The binder covers a surface made mostly of β-strands and rich in aromatic side chains. The target is a bacterial repeat domain-containing protein from Wenyingzhuangia, possibly just one domain of it, and the binder is a nanobody, numbered sequentially along its chain.

Target sequence: MKRLLFISIFALFLTSCIKDDDDCNLNYRFDTLPVESITLPSSFELNEKYDITINYNLPNSSHNFYQLYFEHNNKERIVAVISYVNEDVSATGPVINKDYTFKLTAAQEDEYIFKIWKGKDENDDDIYETFTVPVIDSSQN

Starting nanobody: QVQLQESGGGLVQAGGSLRLSCAASGSSISIGGAGWYRQAPGKQREFVAISFIPDPLYAGSVKGRFTISRDNAKNTVYLQMNSLEPEDTAVYYCNVYKFTKDYWGQGTQVTVSA

A model of the two together, with the target as the first chain:
Amino acid sequence: MKRLLFISIFALFLTSCIKDDDDCNLNYRFDTLPVESITLPSSFELNEKYDITINYNLPNSSHNFYQLYFEHNNKERIVAVISYVNEDVSATGPVINKDYTFKLTAAQEDEYIFKIWKGKDENDDDIYETFTVPVIDSSQN
Amino acid sequence: QVQLQESGGGLVQAGGSLRLSCAASGSSISIGGAGWYRQAPGKQREFVAISFIPDPLYAGSVKGRFTISRDNAKNTVYLQMNSLEPEDTAVYYCNVYKFTKDYWGQGTQVTVSA
């Protein structure tokens, strides 16, 4: 049985706020920010825990940190930053550089392939910078 | 691809309650953003809620009456709507943001009669 489809035209309008300041601001969205750099050791020891730090930029005052994007795909680890964007705030102000640190237990054998997201190219294809970190099992030879 | 299916809409008297559900399939929503938006006839779609971990954000007109939540094990986002008013009448849309992409449900109609 086919369901009735409602076609929604997405239009972003800034609405005037006439309520309390915590009630203002009816237009939030999410966005993805590139990772500027990642700090990795030359190798992981199997099953050891590491603090991994990434560096990223908030491009203007409308962006706010939301969460780390960290996707597992076999040996690959895709890394980016998700922001929420307040569309009632002017997209102005200085770039603000930030660090974010997360914990990783090196449970994957052999190697990790970190892919930090650098944005999209002119064809809307994702750009990555790739880093390979071998995993050493000191219990063997 | 993420597919979203809203449910739980319907007709309710003013002062009543409804709980909307948004079931996601095709990918986990545990590492993404989730939210609810609504569109009344002749109006622009407006923000209702964003489910953050730990603290959600709400539109001022629904704060204190609506609660967004998510169950990552069931891959589902919820909107509990209490103390409904006729101006809450709209089509409610679930949104999931995963990586660089927004995903939207087809919408569920909520009608609040006086």
């Amino acid at each position: 049985m086919k369901r009735l489809l409602f076609i929604s035209i997405f239009a972003l309008f800034l609405t005037s706020c006439i309520k309390d300041d915590d009630d203002c601001n009816l237009n939030y969205r999410f966005d993805t920010l590139p990772v500027e750099s990642i700090t990795l050791p030359s190798s992981f020891e199997l099953n050891e825990k590491y603090d991994i730090t990434i560096n990223y930029n908030l491009p203007n005052s409308s962006h706010n940190f939301y969460q780390l994007y960290f996707e597992h795909n076999n040996k690959e680890r895709i890394v980016a930053v998700i922001s929420y964007v307040n569309e009632d705030v002017s997209a102005t102000g200085p770039v603000i550089n930030k660090d974010y640190t997360f914990k990783l237990t090196a449970a994957q054998e052999d190697e990790y392939i970190f892919k930090i997201w650098k944005g999209k190219d002119e064809n809307d294809d994702d750009i990555y910078e790739t880093f390979t970190v071998p995993v050493i099992d000191s219990s063997q030879n | 691809q993420v597919q979203l299916q809203e449910s739980g809409g319907g007709l309710v008297q003013a002062g009543g309650s409804l709980r909307l559900s948004c079931a996601a399939s095709g990918s986990s929503i545990s590492i993404g953003g989730a939210g609810w938006y609504r569109q009344a006839p002749g109006k622009q779609r407006e923000f209702v809620a964003i489910s953050f971990i730990p603290d959600p954000l709400y539109a001022g007109s629904v704060k204190g009456r609506f609660t967004i939540s998510r169950d990552n094990a069931k891959n589902t986002v919820y909107l509990q709507m209490n103390s409904l008013e006729p101006e809450d009448t709209a089509v409610y849309y679930c949104n999931v943001y995963k990586f660089t992409k927004d995903y939207w449900g087809q919408g569920t109609q909520v009608t609040v009669s006086a």

All structures and binding outcomes here are computed, and none has been measured. Each trial makes substitutions in the nanobody and is compared with the parent, the best design so far.

Do G to T at position 32, G to S at 33, F to N at 52 and Y to E at 97 improve binding? No, a large regression is predicted, with no reliable pose. The parent's F52 rests on target Y66 and Y84, and its Y97 on target F30, D31 and I82. Losing both rings may hurt, though no substitution is isolated.

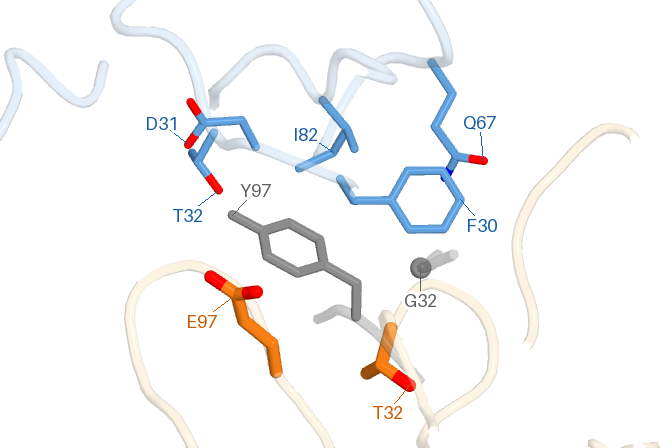
Y to E at 97 and G to T at 32 near target F30, D31, T32 and Q67, with old side chains gray, new ones orange and target residues blue. In every panel, a dashed line is a polar contact in that particular model; the discussion ignores those that don't recur across predictions.

Does the variant with I to P at position 50 and S to V at 51 outperform the parent? No, predicted binding is on par. Proline gives up isoleucine's packing against target Y28 and F30, while valine keeps the backbone hydrogen bond to target Y66. A new bond from binder S30 to target Q67 may compensate.

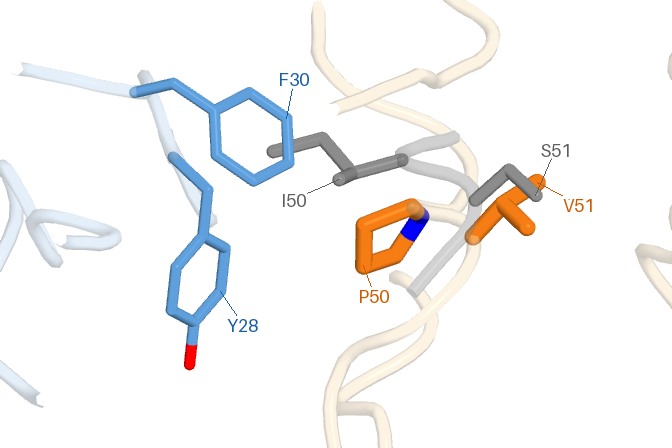
I to P at 50 and S to V at 51, with target Y28 and F30.

Do I to K at position 31, N to L at 95, Y to Q at 97 and T to V at 100 raise, lower or preserve binding? They lower it sharply in the prediction, leaving the placement uncertain. Again the ring at 97 is gone, along with its companions' original contacts, so the cause stays open.

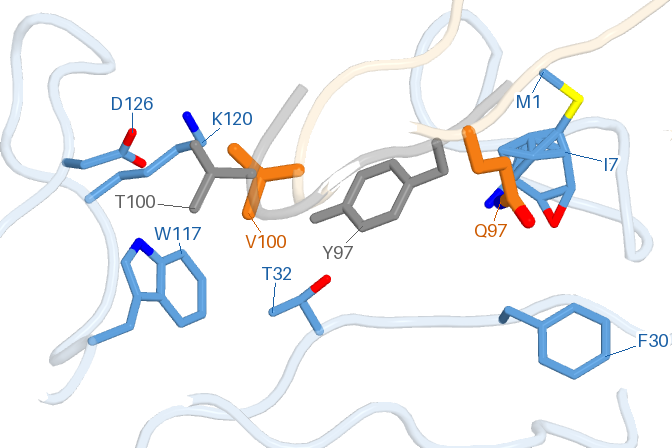
T to V at 100 and Y to Q at 97, with target F30, T32 and W117.

Is I to Y at position 31 an improvement? No, predicted binding is neither better nor worse. This CDR1 residue still packs against target Y69 and exchanges target E71 for F70, so extra bulk seems to add little.

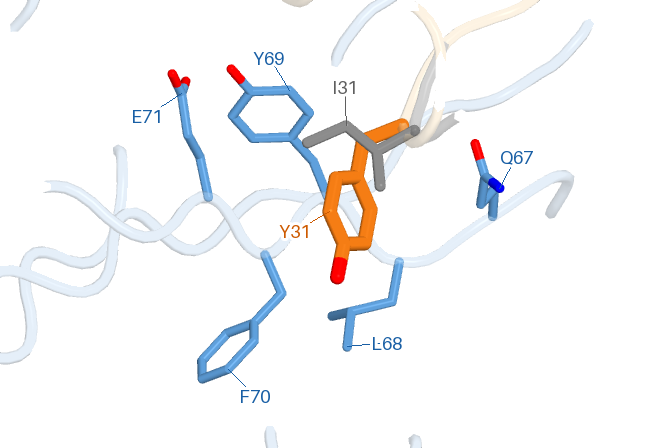
I to Y at 31, with target Y69, F70 and E71.

Is it fair to say that Y to S at position 97 with T to Y at 100 beats the parent? No, it is predicted to fall far short, without a dependable pose. Serine is probably too short to replace tyrosine against target F30 and I82, and a ring at 100 could crowd target T32 and W117.

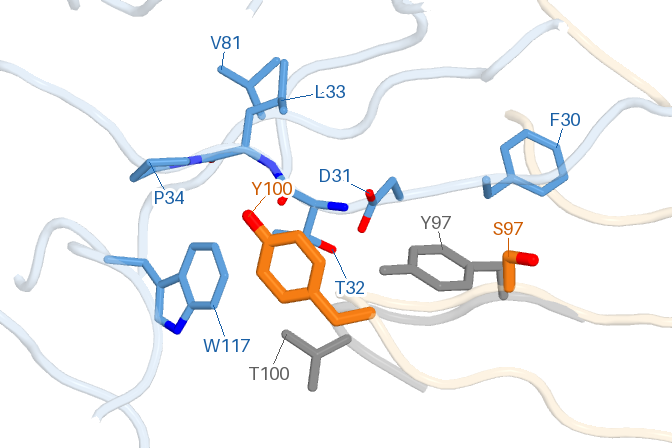
T to Y at 100 and Y to S at 97, overlaid on the parent's pose, with target F30, T32 and W117.

What do G to S at position 33, N to P at 95, Y to N at 97 and F to H at 99 do to binding? They greatly lower it in the model, which cannot settle on a complex. The parent's F99 lies against target T32, Y69, A80 and W117, a largely nonpolar patch that may suit histidine poorly, though the other substitutions could be responsible.

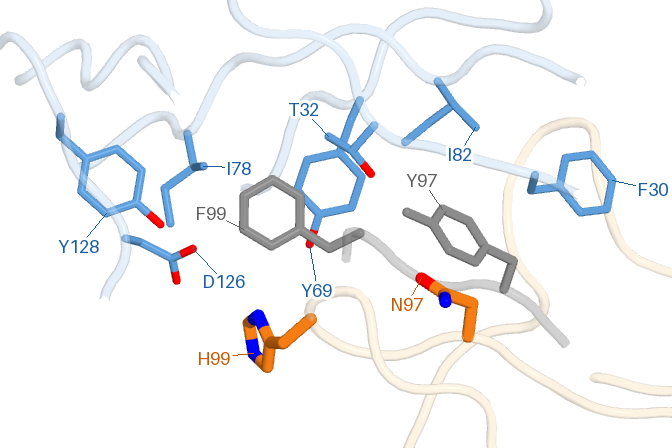
F to H at 99 and Y to N at 97, overlaid on the parent's pose, with target F30, T32 and Y69.

Do I to V at position 50 and F to N at 99 bring an improvement? No, a steep regression is predicted, again with no trustworthy pose. Since position 50 tolerated proline earlier, the likelier cause is replacing the CDR3 phenylalanine with a small, polar side chain.

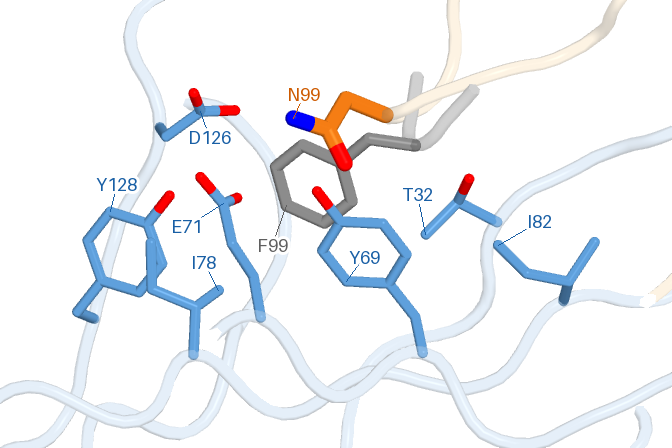
F to N at 99, overlaid on the parent's pose, with target T32, Y69 and I78.

Does I to N at position 31 with F to L at 52 outperform the parent? Yes, it is predicted to bind better and becomes the parent. Asparagine stays against target Y69 and hydrogen-bonds to the backbone of target F70. In CDR2, leucine retains target Y66 and Y84 and also reaches F30. Either gain may outweigh the lost bond between binder G32 and target Q67.

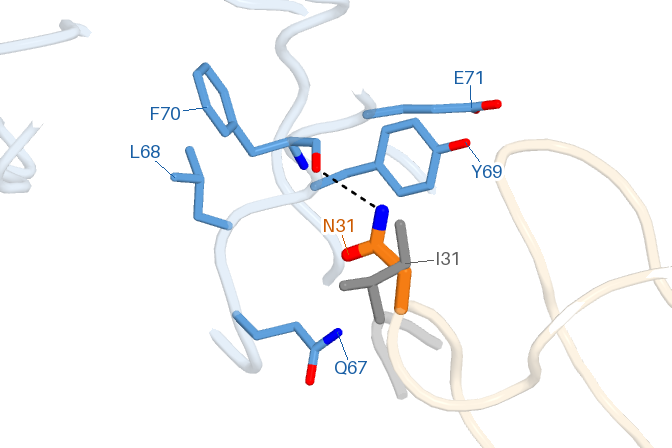
I to N at 31, with target Q67, Y69 and F70.

Does Y to H at position 97 raise, lower or preserve binding? It raises predicted binding and is carried forward. Histidine keeps the packing against target F30, D31 and I82 and a hydrogen bond to target T32, though the bond to that residue's backbone goes. Binder N31 gains a backbone bond to target Q67. A smaller polar ring may fit this mixed patch more comfortably.

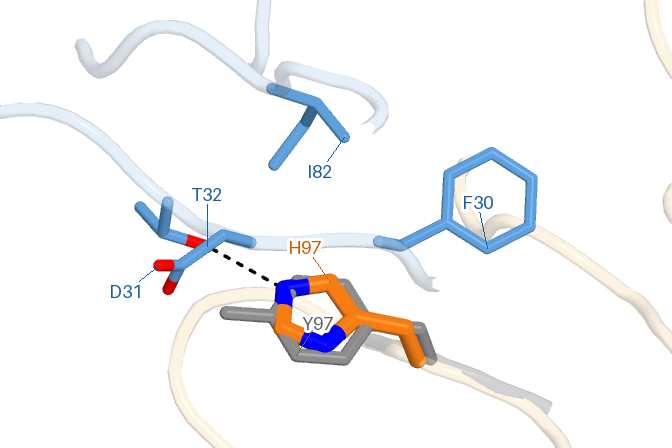
Y to H at 97, with target F30, D31, T32 and I82.

Do G to A at position 33, I to D at 53, P to A at 56 and T to N at 100 improve binding? Yes, an improvement is predicted, and all four join the parent. Alanine's methyl group packs against target F30 and Y66, which glycine only grazed. Asparagine trades contact with target K120 for a hydrogen bond to target D126. Positions 53 and 56 hardly engage the target, and backbone bonds are lost elsewhere, so 33 and 100 are plausible but unproven sources of the gain.

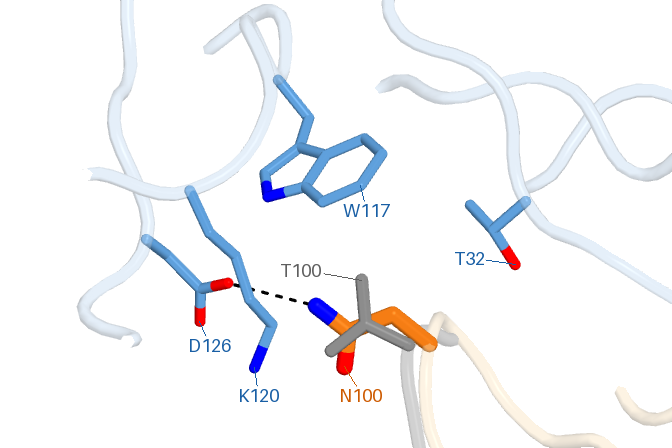
T to N at 100, with target T32, W117, K120 and D126.

Does L to F at position 52 surpass the parent? No, it underperforms in the prediction. The ring still meets target Y66 and Y84 but loses F30, although binder S51 regains its bond to target Y66. This isolated reversal suggests that leucine's shape suits the aromatic cluster better than phenylalanine's.

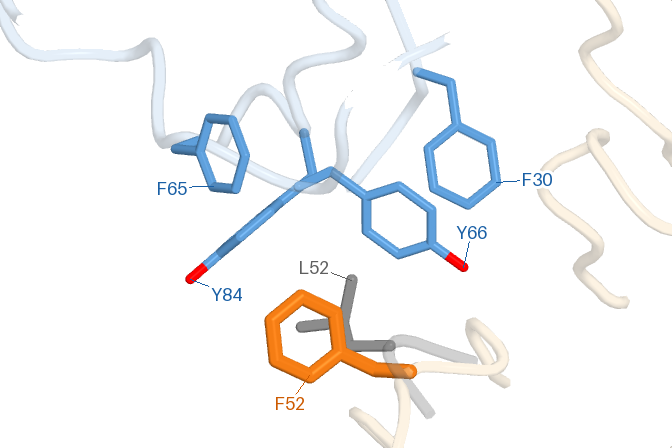
L to F at 52, with target F30, Y66 and Y84.

Which way do G to I at position 35, S to Q at 51, L to V at 52 and F to I at 99 move binding? Far downward, the model predicts. I35 gains packing against target F30, but V52 loses it. I99 gives up target I78 and Y128 and the backbone bond to target T32, and binder N100 slips off target T32 and W117. A poorer CDR3 fit may be part of the cost.

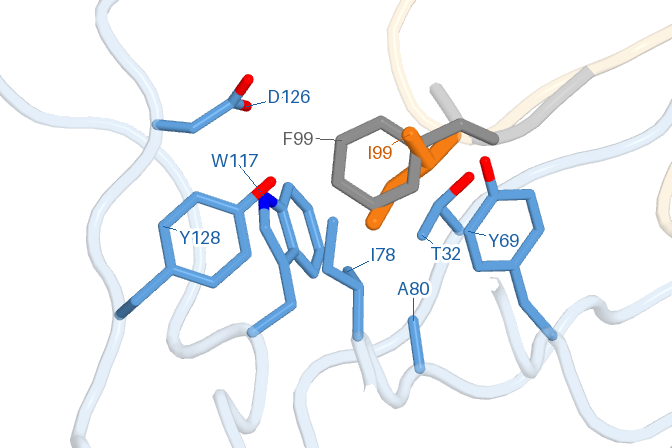
F to I at 99, with target T32, I78, W117 and Y128.

Is S to N at position 51 an improvement? No, predicted binding stays about the same. The residue gains a hydrogen bond to target Y66 through its own backbone, which apparently counts for little.

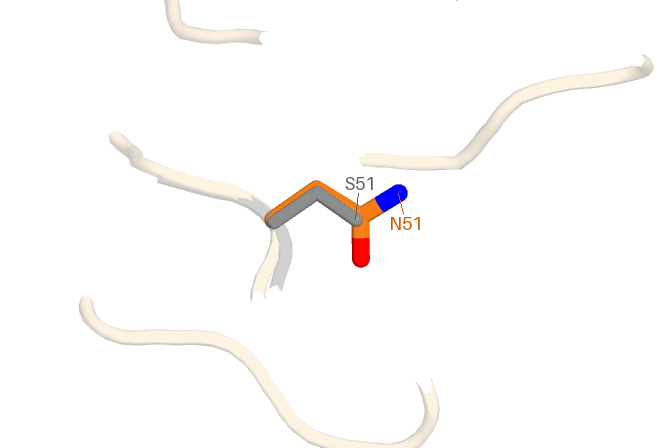
S to N at 51, with no target residue close enough to be drawn.

Do N to G at position 31, G to S at 32, D to T at 55 and N to T at 100 outdo the parent? No, predicted performance is on par. G31 exchanges contact with target Y69 for a backbone bond to target Q67, and T100 hydrogen-bonds to target K120 instead of D126. These swaps may balance, while 32 and 55 remain peripheral.

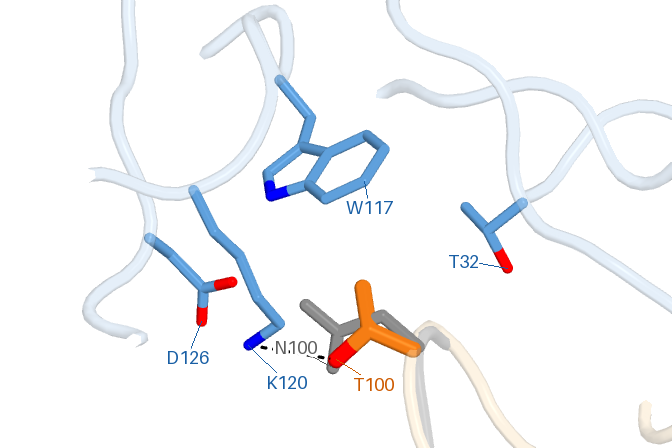
N to T at 100, with target T32, W117, K120 and D126.

Do A to S at position 34, G to Q at 35, L to P at 52 and L to I at 57 raise, lower or preserve binding? They lower predicted binding severely. Proline abandons target F30 and Y84 and only brushes Y66, while I57 loses target Y28. A new hydrogen bond from Q35 to the backbone of target Y28 seems unable to offset the lost packing.

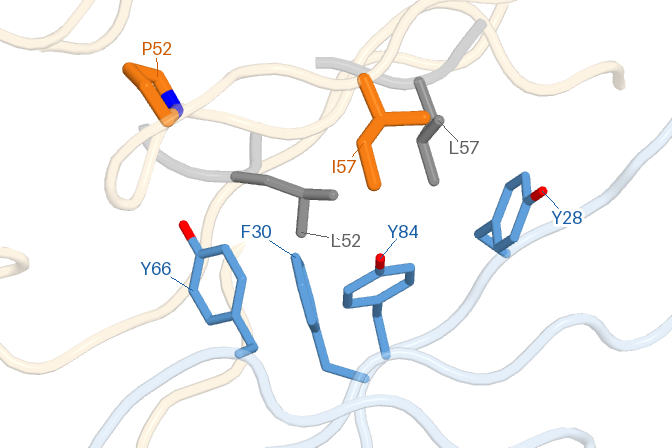
L to P at 52 and L to I at 57, with target Y28, F30, Y66 and Y84.

Do L to K at position 52 and N to T at 100 improve binding? No, the prediction is essentially unchanged. Lysine's long chain packs against target Y66 and Y84 but misses F30, and threonine exchanges target D126 for K120. Binder N31 and S51 regain backbone bonds. Losing F30 contact at 52 is therefore not always costly, and cannot alone explain phenylalanine's result.

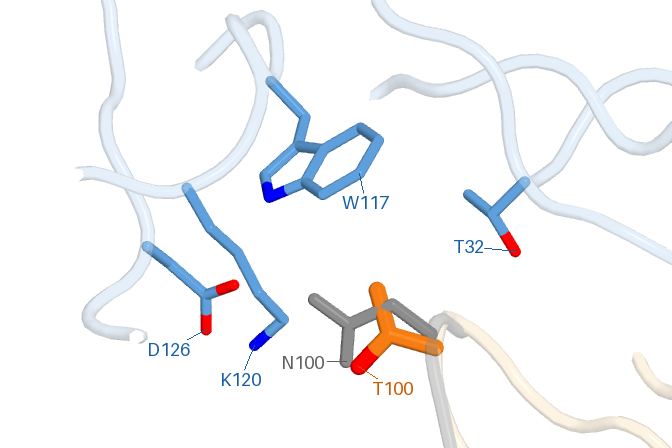
N to T at 100, with target T32, W117, K120 and D126.

Does the variant with G to R at position 35, S to N at 51, D to L at 53 and N to Q at 100 outperform the parent? No, it is predicted to underperform. Glutamine keeps asparagine's contacts, and arginine adds target Y28, R29 and F30. However, binder I50 and L57 lose target Y84, and binder F99 loses target I78. Bulk at 35 may disturb the fit, though it is never tested alone.

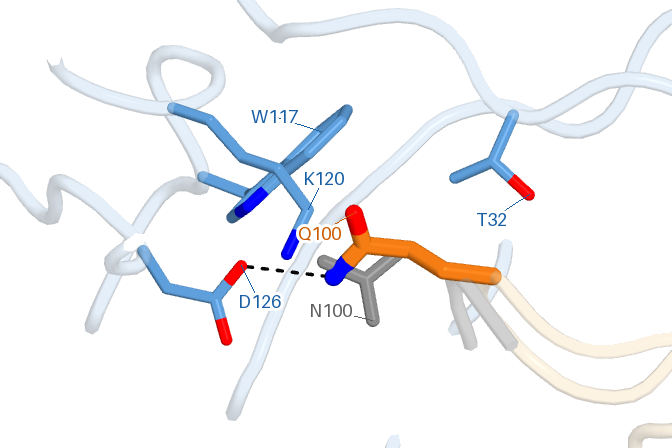
N to Q at 100, with target T32, W117 and D126.

The best design carries N31, A33, L52, D53, A56, H97 and N100. It is predicted to bind far better than the start, with a confidently modelled interface.

Final nanobody: QVQLQESGGGLVQAGGSLRLSCAASGSSISNGAAGWYRQAPGKQREFVAISLDPDALYAGSVKGRFTISRDNAKNTVYLQMNSLEPEDTAVYYCNVHKFNKDYWGQGTQVTVSA

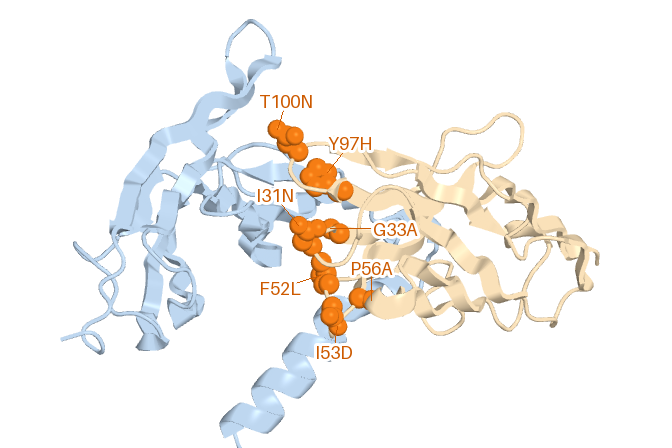
The whole final complex, with the target pale blue, the binder pale orange and side chains that differ from the start as orange spheres.

The predictions favor covering target Y28, F30, Y66 and Y84 with aliphatic side chains: A33, I50, L57 and L52, the last preferred over phenylalanine. Framework Y37 and F47 also hold target Y28. In CDR3, they favor a polar ring at 97, histidine over tyrosine, against target F30, D31, T32 and I82, and phenylalanine at 99 against target Y69, I78, A80, W117 and Y128. Asparagine or threonine suits 100, beside target W117, while 31 and 51 accept varied side chains.

The predictions discourage losing the ring at 97, replacing F99, enlarging G35, or putting asparagine, valine or proline at 52, although each is seen only alongside other substitutions. Overall, they favor a close fit to the target's aromatic residues over added hydrogen bonds that come at its expense.